The target was a CdiI immunity protein domain-containing protein from Acinetobacter.

Target sequence: MLTYECSEFKLLVMHELDNFNVAEQNIDFNIIVDNIKYAGTAVTLKNIEYLMEKFRASGDCQFGRYFWQSNMLILEEMTIDCLRAALLDIVKNKTLDTLDDMFYKINCDS

Starting minibinder sequence: MEEVLKKVKEKGNPYYLEAYQLVKRRLPTRKKAKETAEKVLKKIEEEGAETEEEIMKIAADISQEALN

Computed backbone of the complex, before any changes:
Amino acid sequence: MLTYECSEFKLLVMHELDNFNVAEQNIDFNIIVDNIKYAGTAVTLKNIEYLMEKFRASGDCQFGRYFWQSNMLILEEMTIDCLRAALLDIVKNKTLDTLDDMFYKINCDS
Amino acid sequence: MEEVLKKVKEKGNPYYLEAYQLVKRRLPTRKKAKETAEKVLKKIEEEGAETEEEIMKIAADISQEALN
Repeated sequence: MLTYECSEFKLLVMHELDNFNVAEQNIDFNIIVDNIKYAGTAVTLKNIEYLMEKFRASGDCQFGRYFWQSNMLILEEMTIDCLRAALLDIVKNKTLDTLDDMFYKINCDS
Repeated sequence: MEEVLKKVKEKGNPYYLEAYQLVKRRLPTRKKAKETAEKVLKKIEEEGAETEEEIMKIAADISQEALN
């Protein structure tokens, strides 16, 4: 688990990225803002295409005719820098109510 | 999936619930999510995983394998 911290939030990334399989990778993350922990998944359009092709073969999601994942953040690039920049913008320009809509709120007490 | 959720809550470790939510978020169907969550719980117990890092890595890795 990788930890990134700034004055606005703390970011926890579940595992390191594999530079050779970028199109197949997602970033599962937690972000902590004002002692509230949220979970989400960062993806790219290429990653979504990859998953939909897998579903075409498996039959999932009507053979890949749609894609849905909760708490998804679509990035231009699958990099930690891109994720950190996006989350910084979101935290600065969104309300906590919007964060509750975007990400899964983890209750640390239960 | 609700039976799995009950088992998760009974463990008393908050990271089990966090792992369950990751699986639920990543897998495209209730059936695959249930099967994957059961694998995650089994693997956590087999390895004696206790920390957030250990548990969440197991959940993320098994969920990714299920999508391949």

All structures and changes in binding described here were computed, and none was confirmed by measurement.

The first design made the change N68L and was predicted to bind about as strongly as the starting sequence. At the binder's C-terminus, Asn68 had formed a backbone hydrogen bond to target Lys54, whereas leucine lay against target Tyr50. Binder Lys57 also reached target Glu16. Trading a polar contact for a nonpolar one apparently came out even, so the starting sequence remained the parent sequence.

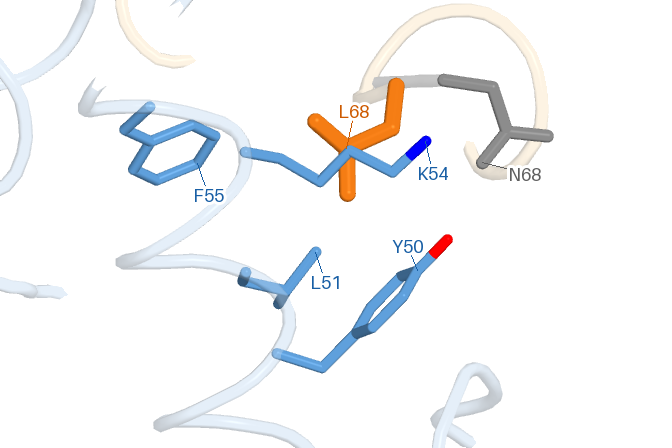
N68L near target Tyr50, Leu51, Lys54 and Phe55, with the old side chain in gray, the new one in orange and target residues in blue. Only one of the repeated predictions is pictured each time, with dashes for its possible hydrogen bonds; the text counts only contacts that most of the models share.

With E18L and K32D, binding would probably be compromised. Glu18 in the binder's second helix had formed a salt bridge with target Lys37 and touched Ile106, while Lys32 in the third helix had paired with target Asp60. The variant could not be placed reliably on the target. Leucine cannot form a salt bridge, and aspartate would put like charges together, so either change could have been responsible.

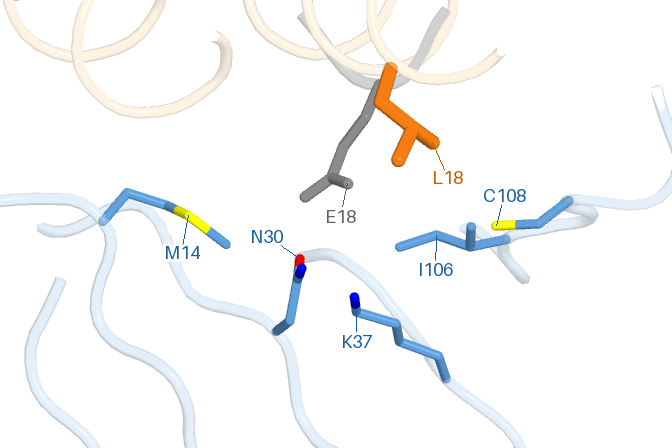
E18L with target Met14, Asn30, Lys37, Ile106 and Cys108.

M56I likely ranked alongside the parent sequence as a binder. Both methionine and isoleucine rested on target Met14 from the binder's fourth helix, suggesting that this nonpolar contact tolerated a branched side chain. The change was not kept.

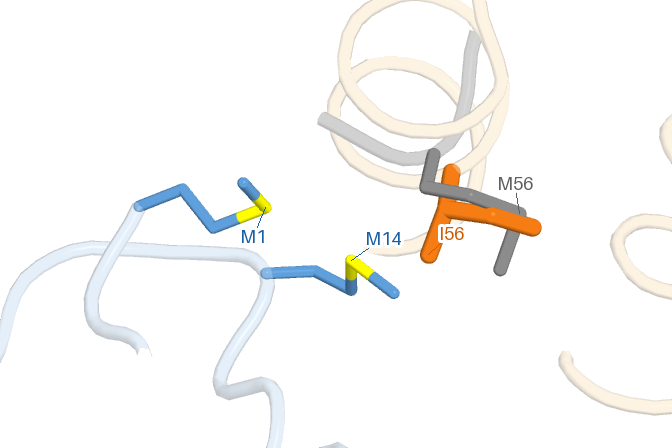
M56I beside target Met1 and Met14.

Relative to the parent sequence, E18V with R26T made the predicted interaction weaker. Binder Arg26, in the second helix, had lain against target Asp28 and Thr41 and formed a salt bridge with the aspartate. No dependable model of the complex emerged. Neither replacement could sustain the old charge pairs, Glu18's included, and both are beta-branched residues that tend to suit helices poorly.

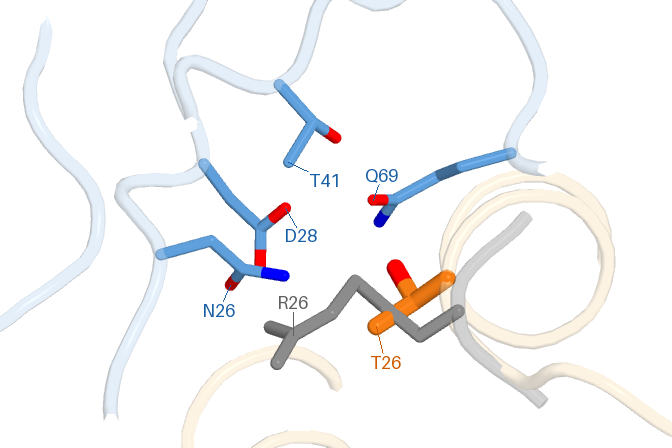
R26T with target Asn26, Asp28, Thr41 and Gln69.

For A60I and L67F, both in the fourth helix, computed binding improved. Binder Ala60 had only grazed target His15 and Asp28, but isoleucine packed against both and against Met14, plausibly filling spare room. The new phenylalanine exchanged leucine's contacts with target Leu51 and Phe55 for one with the target's own Phe67. Binder Arg25 also gained a hydrogen bond to the backbone of target Ser70, although packing around target Asp60 diminished. The two changes were not separated, and together they became the parent sequence.

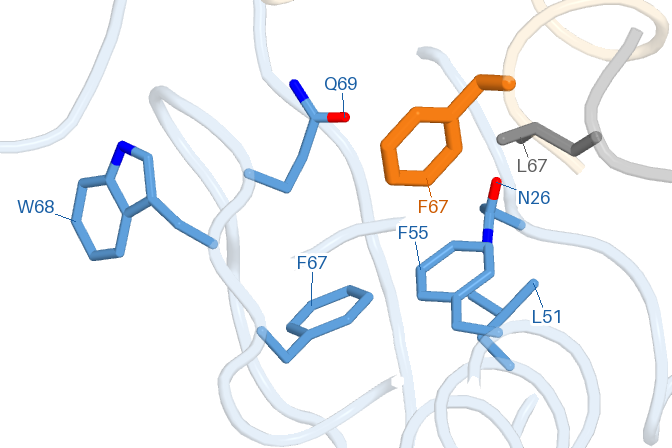
L67F among target Asn26, Leu51, Phe55, Phe67, Trp68 and Gln69.

Introduced together, E18R, E52P and F67Y were predicted to loosen binding greatly. In the parent sequence, Glu18 hydrogen-bonded to target Asn30, Glu52 in the fourth helix paired with target Lys37, and the binder's Phe67 met the target's Phe67. The new binding mode was too uncertain to interpret. Removing both acids near Lys37 while adding a positive charge was a plausible cause, though the proline or the tyrosine hydroxyl could also have contributed.

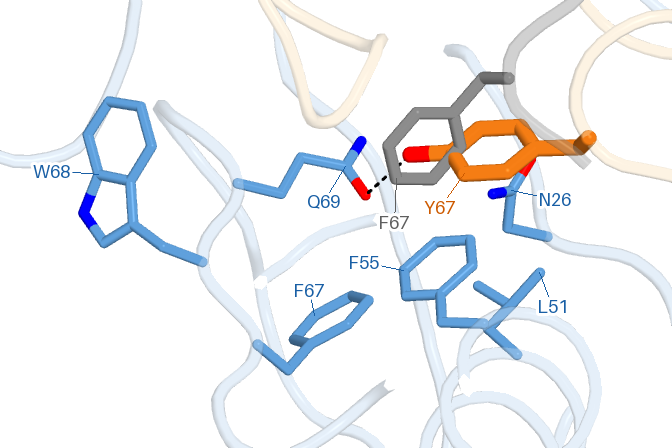
F67Y with target Asn26, Leu51, Phe55, Phe67, Trp68 and Gln69.

A design carrying R25N, E52D and N68T was expected to bind much less strongly. From the second helix, binder Arg25 had formed a salt bridge with target Asp28, hydrogen-bonded to Thr41 and the Ser70 backbone, and touched Gly40, Asn71 and Tyr104. Binder Glu52 had reached target Lys37, and Asn68 had bonded to target Asn26 and Lys54. No convincing complex was obtained. Asparagine lacks arginine's length and charge, and aspartate is shorter than glutamate, so lost reach may have mattered.

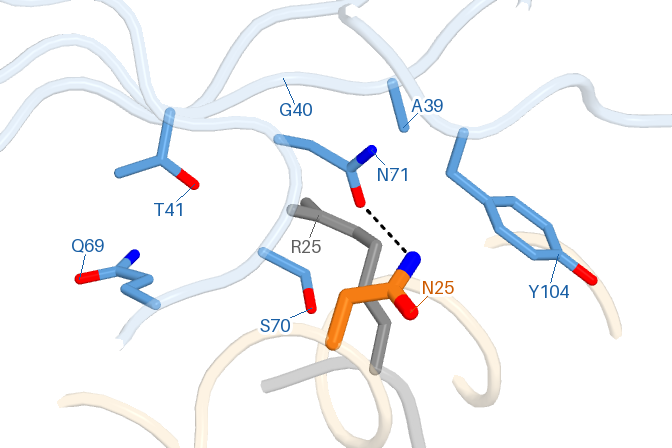
R25N with target Ala39, Gly40, Thr41, Gln69, Ser70, Asn71 and Tyr104.

Making P14A, E53P and K57L would probably impair binding. Binder positions 14 and 57 made only glancing contact before and after, near target Cys108 and Met14 respectively. In the fourth helix, Pro53 still touched target Met1 but lost Glu53's hydrogen bond to its backbone. That loss, or proline's constraint on the helix, might explain the decline.

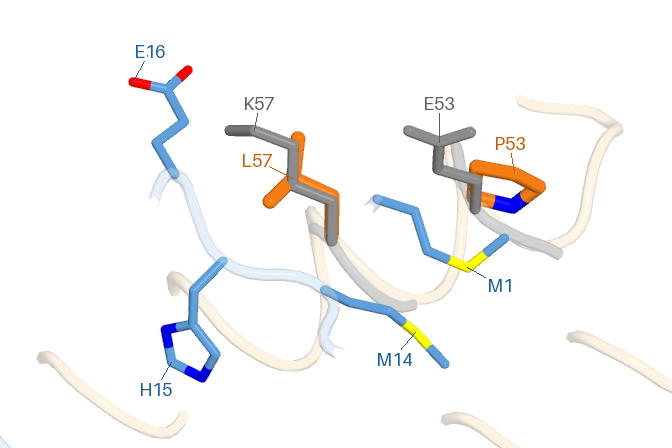
E53P and K57L near target Met1, Met14, His15 and Glu16.

With Q64M alone, the binder likely ranked below the parent sequence. Gln64 in the fourth helix had hydrogen-bonded to target Asp28 and the backbone of Asn26. Methionine merely rested on Asn26, and binder Asn68 lost its contacts with target Asn26 and Leu51. This polar patch seemed to need a hydrogen-bonding partner, which a nonpolar chain of similar size could not supply.

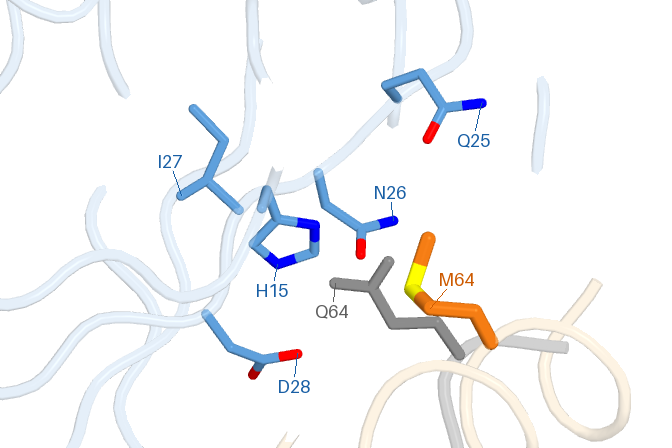
Q64M facing target His15, Gln25, Asn26, Ile27 and Asp28.

K32R, I60R and N68L together made the modelled interaction stronger. Where binder Ile60 had only packed, arginine formed a salt bridge with target Asp28 and hydrogen bonds to His15 and to both the side chain and backbone of Asn26. Binder Arg32 kept the salt bridge to target Asp60 and added packing, while Leu68 had no persistent partner. The binder shifted, bringing its Pro28 against target Phe55 and Asp60 but costing Arg25 and Arg26 some contacts. Arg60's fit to the polar patch was an appealing explanation, though it was not tested alone. All three changes entered the parent sequence.

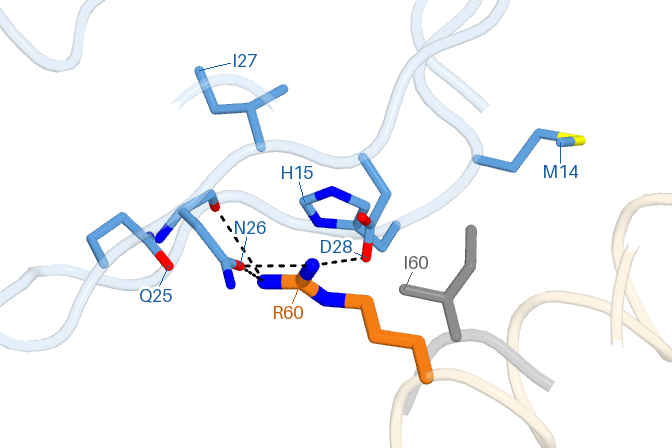
I60R with target Met14, His15, Gln25, Asn26, Ile27 and Asp28.

For K9Q with E52Q, predicted binding worsened. Position 9, in the binder's first helix, had no lasting target contact either way. Gln52 still touched target Met14 and hydrogen-bonded to Asn30 and Lys37, but the salt bridge to Lys37 was gone, and binder Arg32 lost packing on target Asp60. Neutral hydrogen bonds may have been a poor substitute for the charge pair.

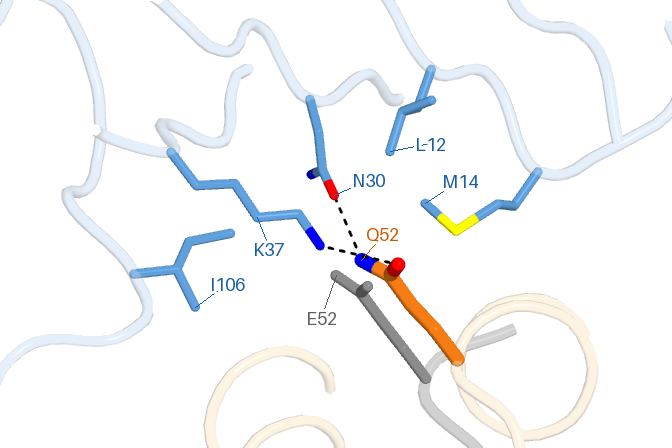
E52Q with target Leu12, Met14, Asn30, Lys37 and Ile106.

The reversion F67L tightened binding in the prediction. By this point the binder's Phe67 touched target Phe55 and made a backbone hydrogen bond to Lys54. Leucine settled against both Leu51 and Phe55 of that target helix, although binder Arg32 lost some packing on target Asp60. The smaller side chain apparently fitted this hydrophobic patch better in the shifted arrangement, and it was carried forward. Phenylalanine's earlier arrival in an improved design had thus been no proof of its own value.

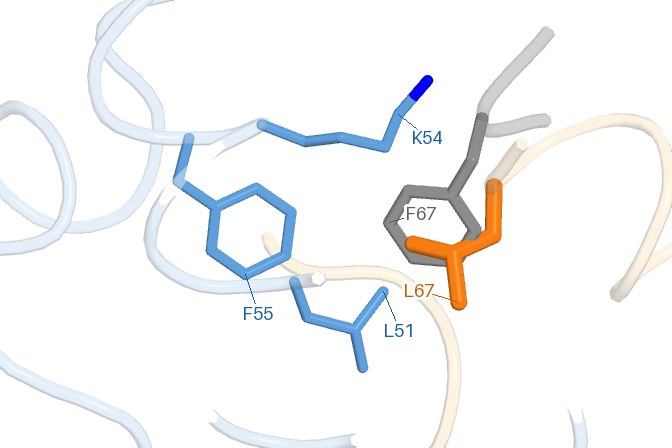
F67L against target Leu51, Lys54 and Phe55.

With K9L, the binder was expected to bind about as strongly as before, and the parent sequence stayed. Neither side chain engaged the target. Tolerance for losing this lysine also pointed toward E52Q as the likelier problem in the earlier pair.

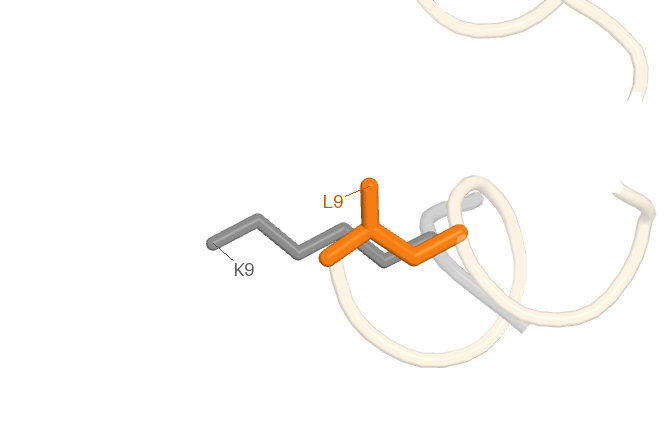
K9L, with no target residue close enough to be drawn.

Making V4I and L27M would probably improve binding. Neither position, one in the binder's first helix and the other in the loop after the second, held a target contact before or after. Elsewhere, binder Arg26 and Arg60 gained packing on target Thr41 and Asn26 but lost hydrogen bonds to Thr41 and His15, respectively, and Arg25 left target Ser70. These contacts did not clearly explain the gain, though altered packing within the binder was possible. Both changes joined the parent sequence.

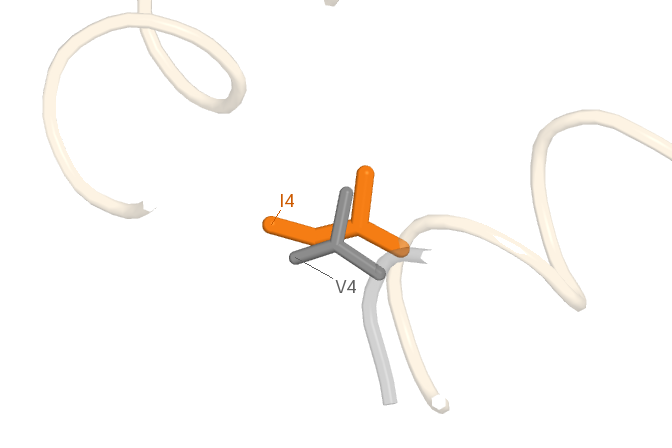
V4I, with no target residue near enough to show.

With E2D and M56I, the design likely ranked level with the parent sequence and was not adopted. Binder position 2 stayed clear of the target, and Ile56 again preserved the contact with target Met14. Binder Arg25 picked up contacts with target Ala39 and Ser70, to no evident benefit.

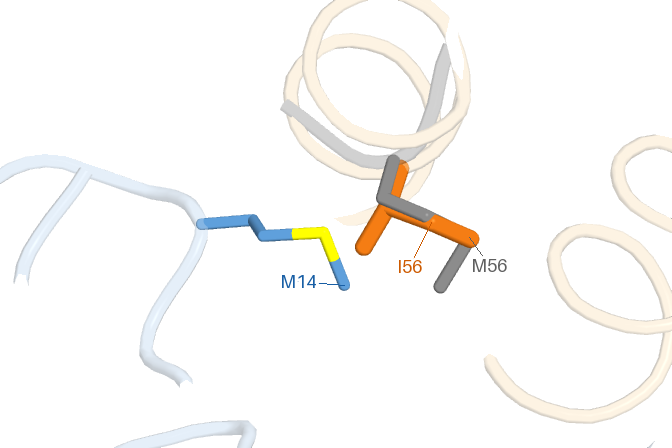
M56I next to target Met14.

E18Q, R25K and L68E made the computed interaction far weaker. Binder Gln18 kept its contact with target Ile106 but lost the hydrogen bond to Asn30. Binder Lys25 still bonded to target Thr41, but lay toward Gln69 and Ser70, without arginine's salt bridge to Asp28 or hydrogen bond to the Gly40 backbone. Binder Leu68 had come to rest on target Glu24 and Tyr50 with a backbone bond to Lys54, whereas glutamate only brushed Lys54. Lysine probably could not reproduce arginine's spread of hydrogen bonds, and target Glu24 may have repelled the new acid.

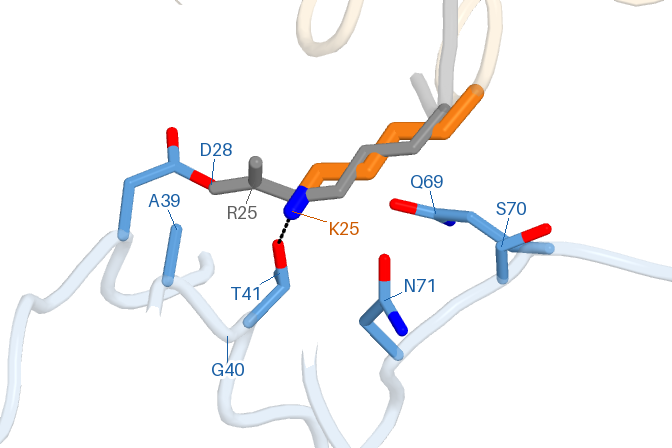
R25K with target Asp28, Ala39, Gly40, Thr41, Gln69, Ser70 and Asn71.

For P28K with R60S, modelled binding worsened sharply. Lys28, in the binder's loop, kept proline's contacts with target Phe55 and Asp60 and added Cys61 and Trp68. Binder Ser60 hydrogen-bonded to target His15 and Asp28 but gave up arginine's salt bridge and its hold on Asn26. Binder Arg25 also lost its salt bridge to target Asp28. The extra loop contacts apparently could not offset weaker charge pairing there, and removing proline may have made the loop more flexible.

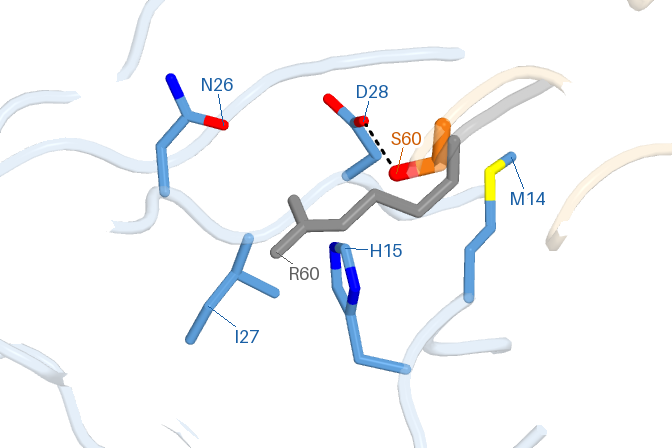
R60S with target Met14, His15, Asn26, Ile27 and Asp28.

E52Y, E53A and L67K, all in the binder's fourth helix, were predicted to weaken binding greatly. The original residues had engaged target Lys37, Asn30 and Met14, the Met1 backbone, and the Leu51 and Phe55 patch, respectively. The variant had no trustworthy placement. It removed two acids and put a charge at a hydrophobic contact, any of which might have hurt.

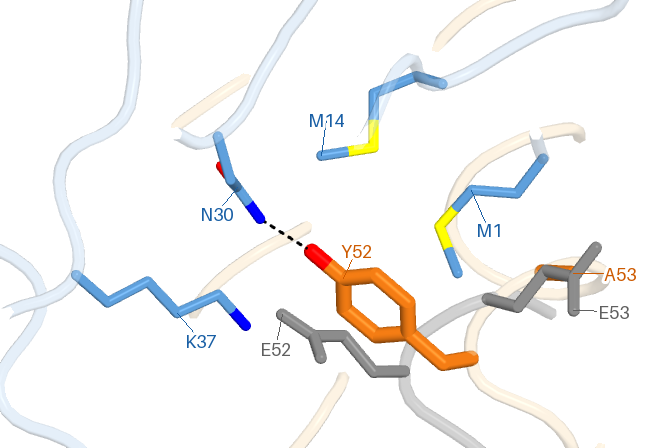
E52Y and E53A near target Met1, Met14, Asn30 and Lys37.

A design with Q21L, T29K and R32Y was expected to bind far less strongly. In the binder's second helix, Leu21 still touched target Tyr104 but lacked glutamine's hydrogen bond to Asn71. Binder Lys29, in the loop, formed a salt bridge with target Asp60, which threonine had only grazed, while Tyr32 lost arginine's bridge to it. Binder Pro28 also slipped off target Asp60. Moving the charge pair seemingly did not make up for these losses.

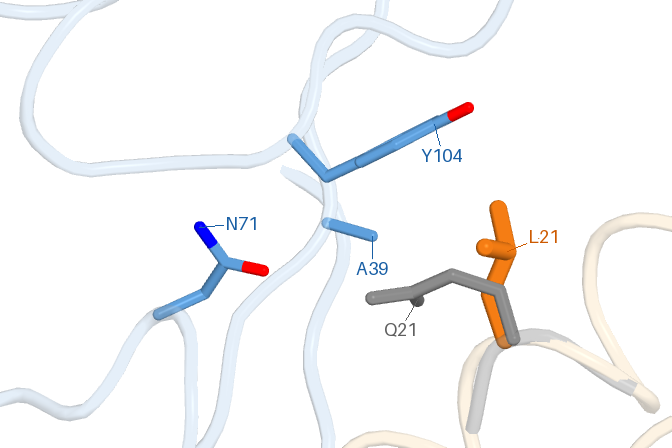
Q21L beside target Ala39, Asn71 and Tyr104.

The best design overall was the parent sequence established by V4I and L27M. It differed from the start by V4I, L27M, K32R, A60R and N68L, had a confidently modelled interface, and was predicted to bind far better.

Final sequence: MEEILKKVKEKGNPYYLEAYQLVKRRMPTRKRAKETAEKVLKKIEEEGAETEEEIMKIARDISQEALL

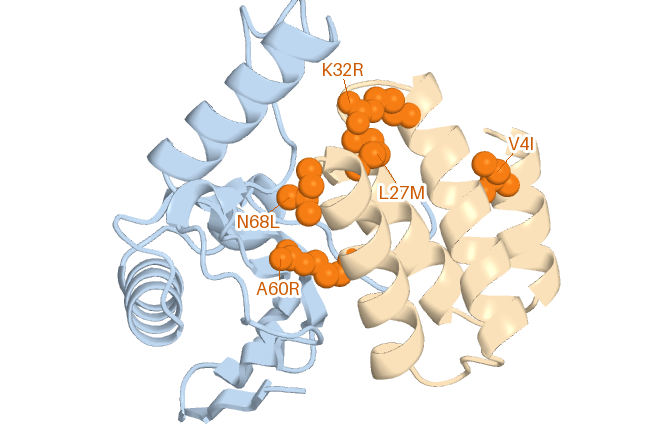
The final complex, with the target in pale blue, the binder in pale orange and side chains that differ from the start as orange spheres.

The predictions favored arginines at binder positions 25, 26 and 60 around target Asp28, with hydrogen bonds extending to target Gly40, Thr41 and Asn26. They also favored Arg32 opposite target Asp60, Glu18 and Glu52 near target Asn30 and Lys37, and Glu53 at target Met1. Binder Gln21 and Gln64 supplied hydrogen bonds to target Asn71 and Asn26. Nonpolar contacts completed the interface: binder Leu67 on target Leu51 and Phe55, Pro28 on Phe55, methionine or isoleucine at 56 on Met14, and Leu68 on Tyr50, although that leucine was neutral when tried alone.

The predictions disfavored shortening or neutralizing the charged contact residues, making the glutamines nonpolar, adding proline to the fourth helix, and placing charges at binder positions 67 or 68. Most of those lessons came from combined changes, so the clearest single-position preferences were glutamine over methionine at 64 and, in the later design, leucine over phenylalanine at 67.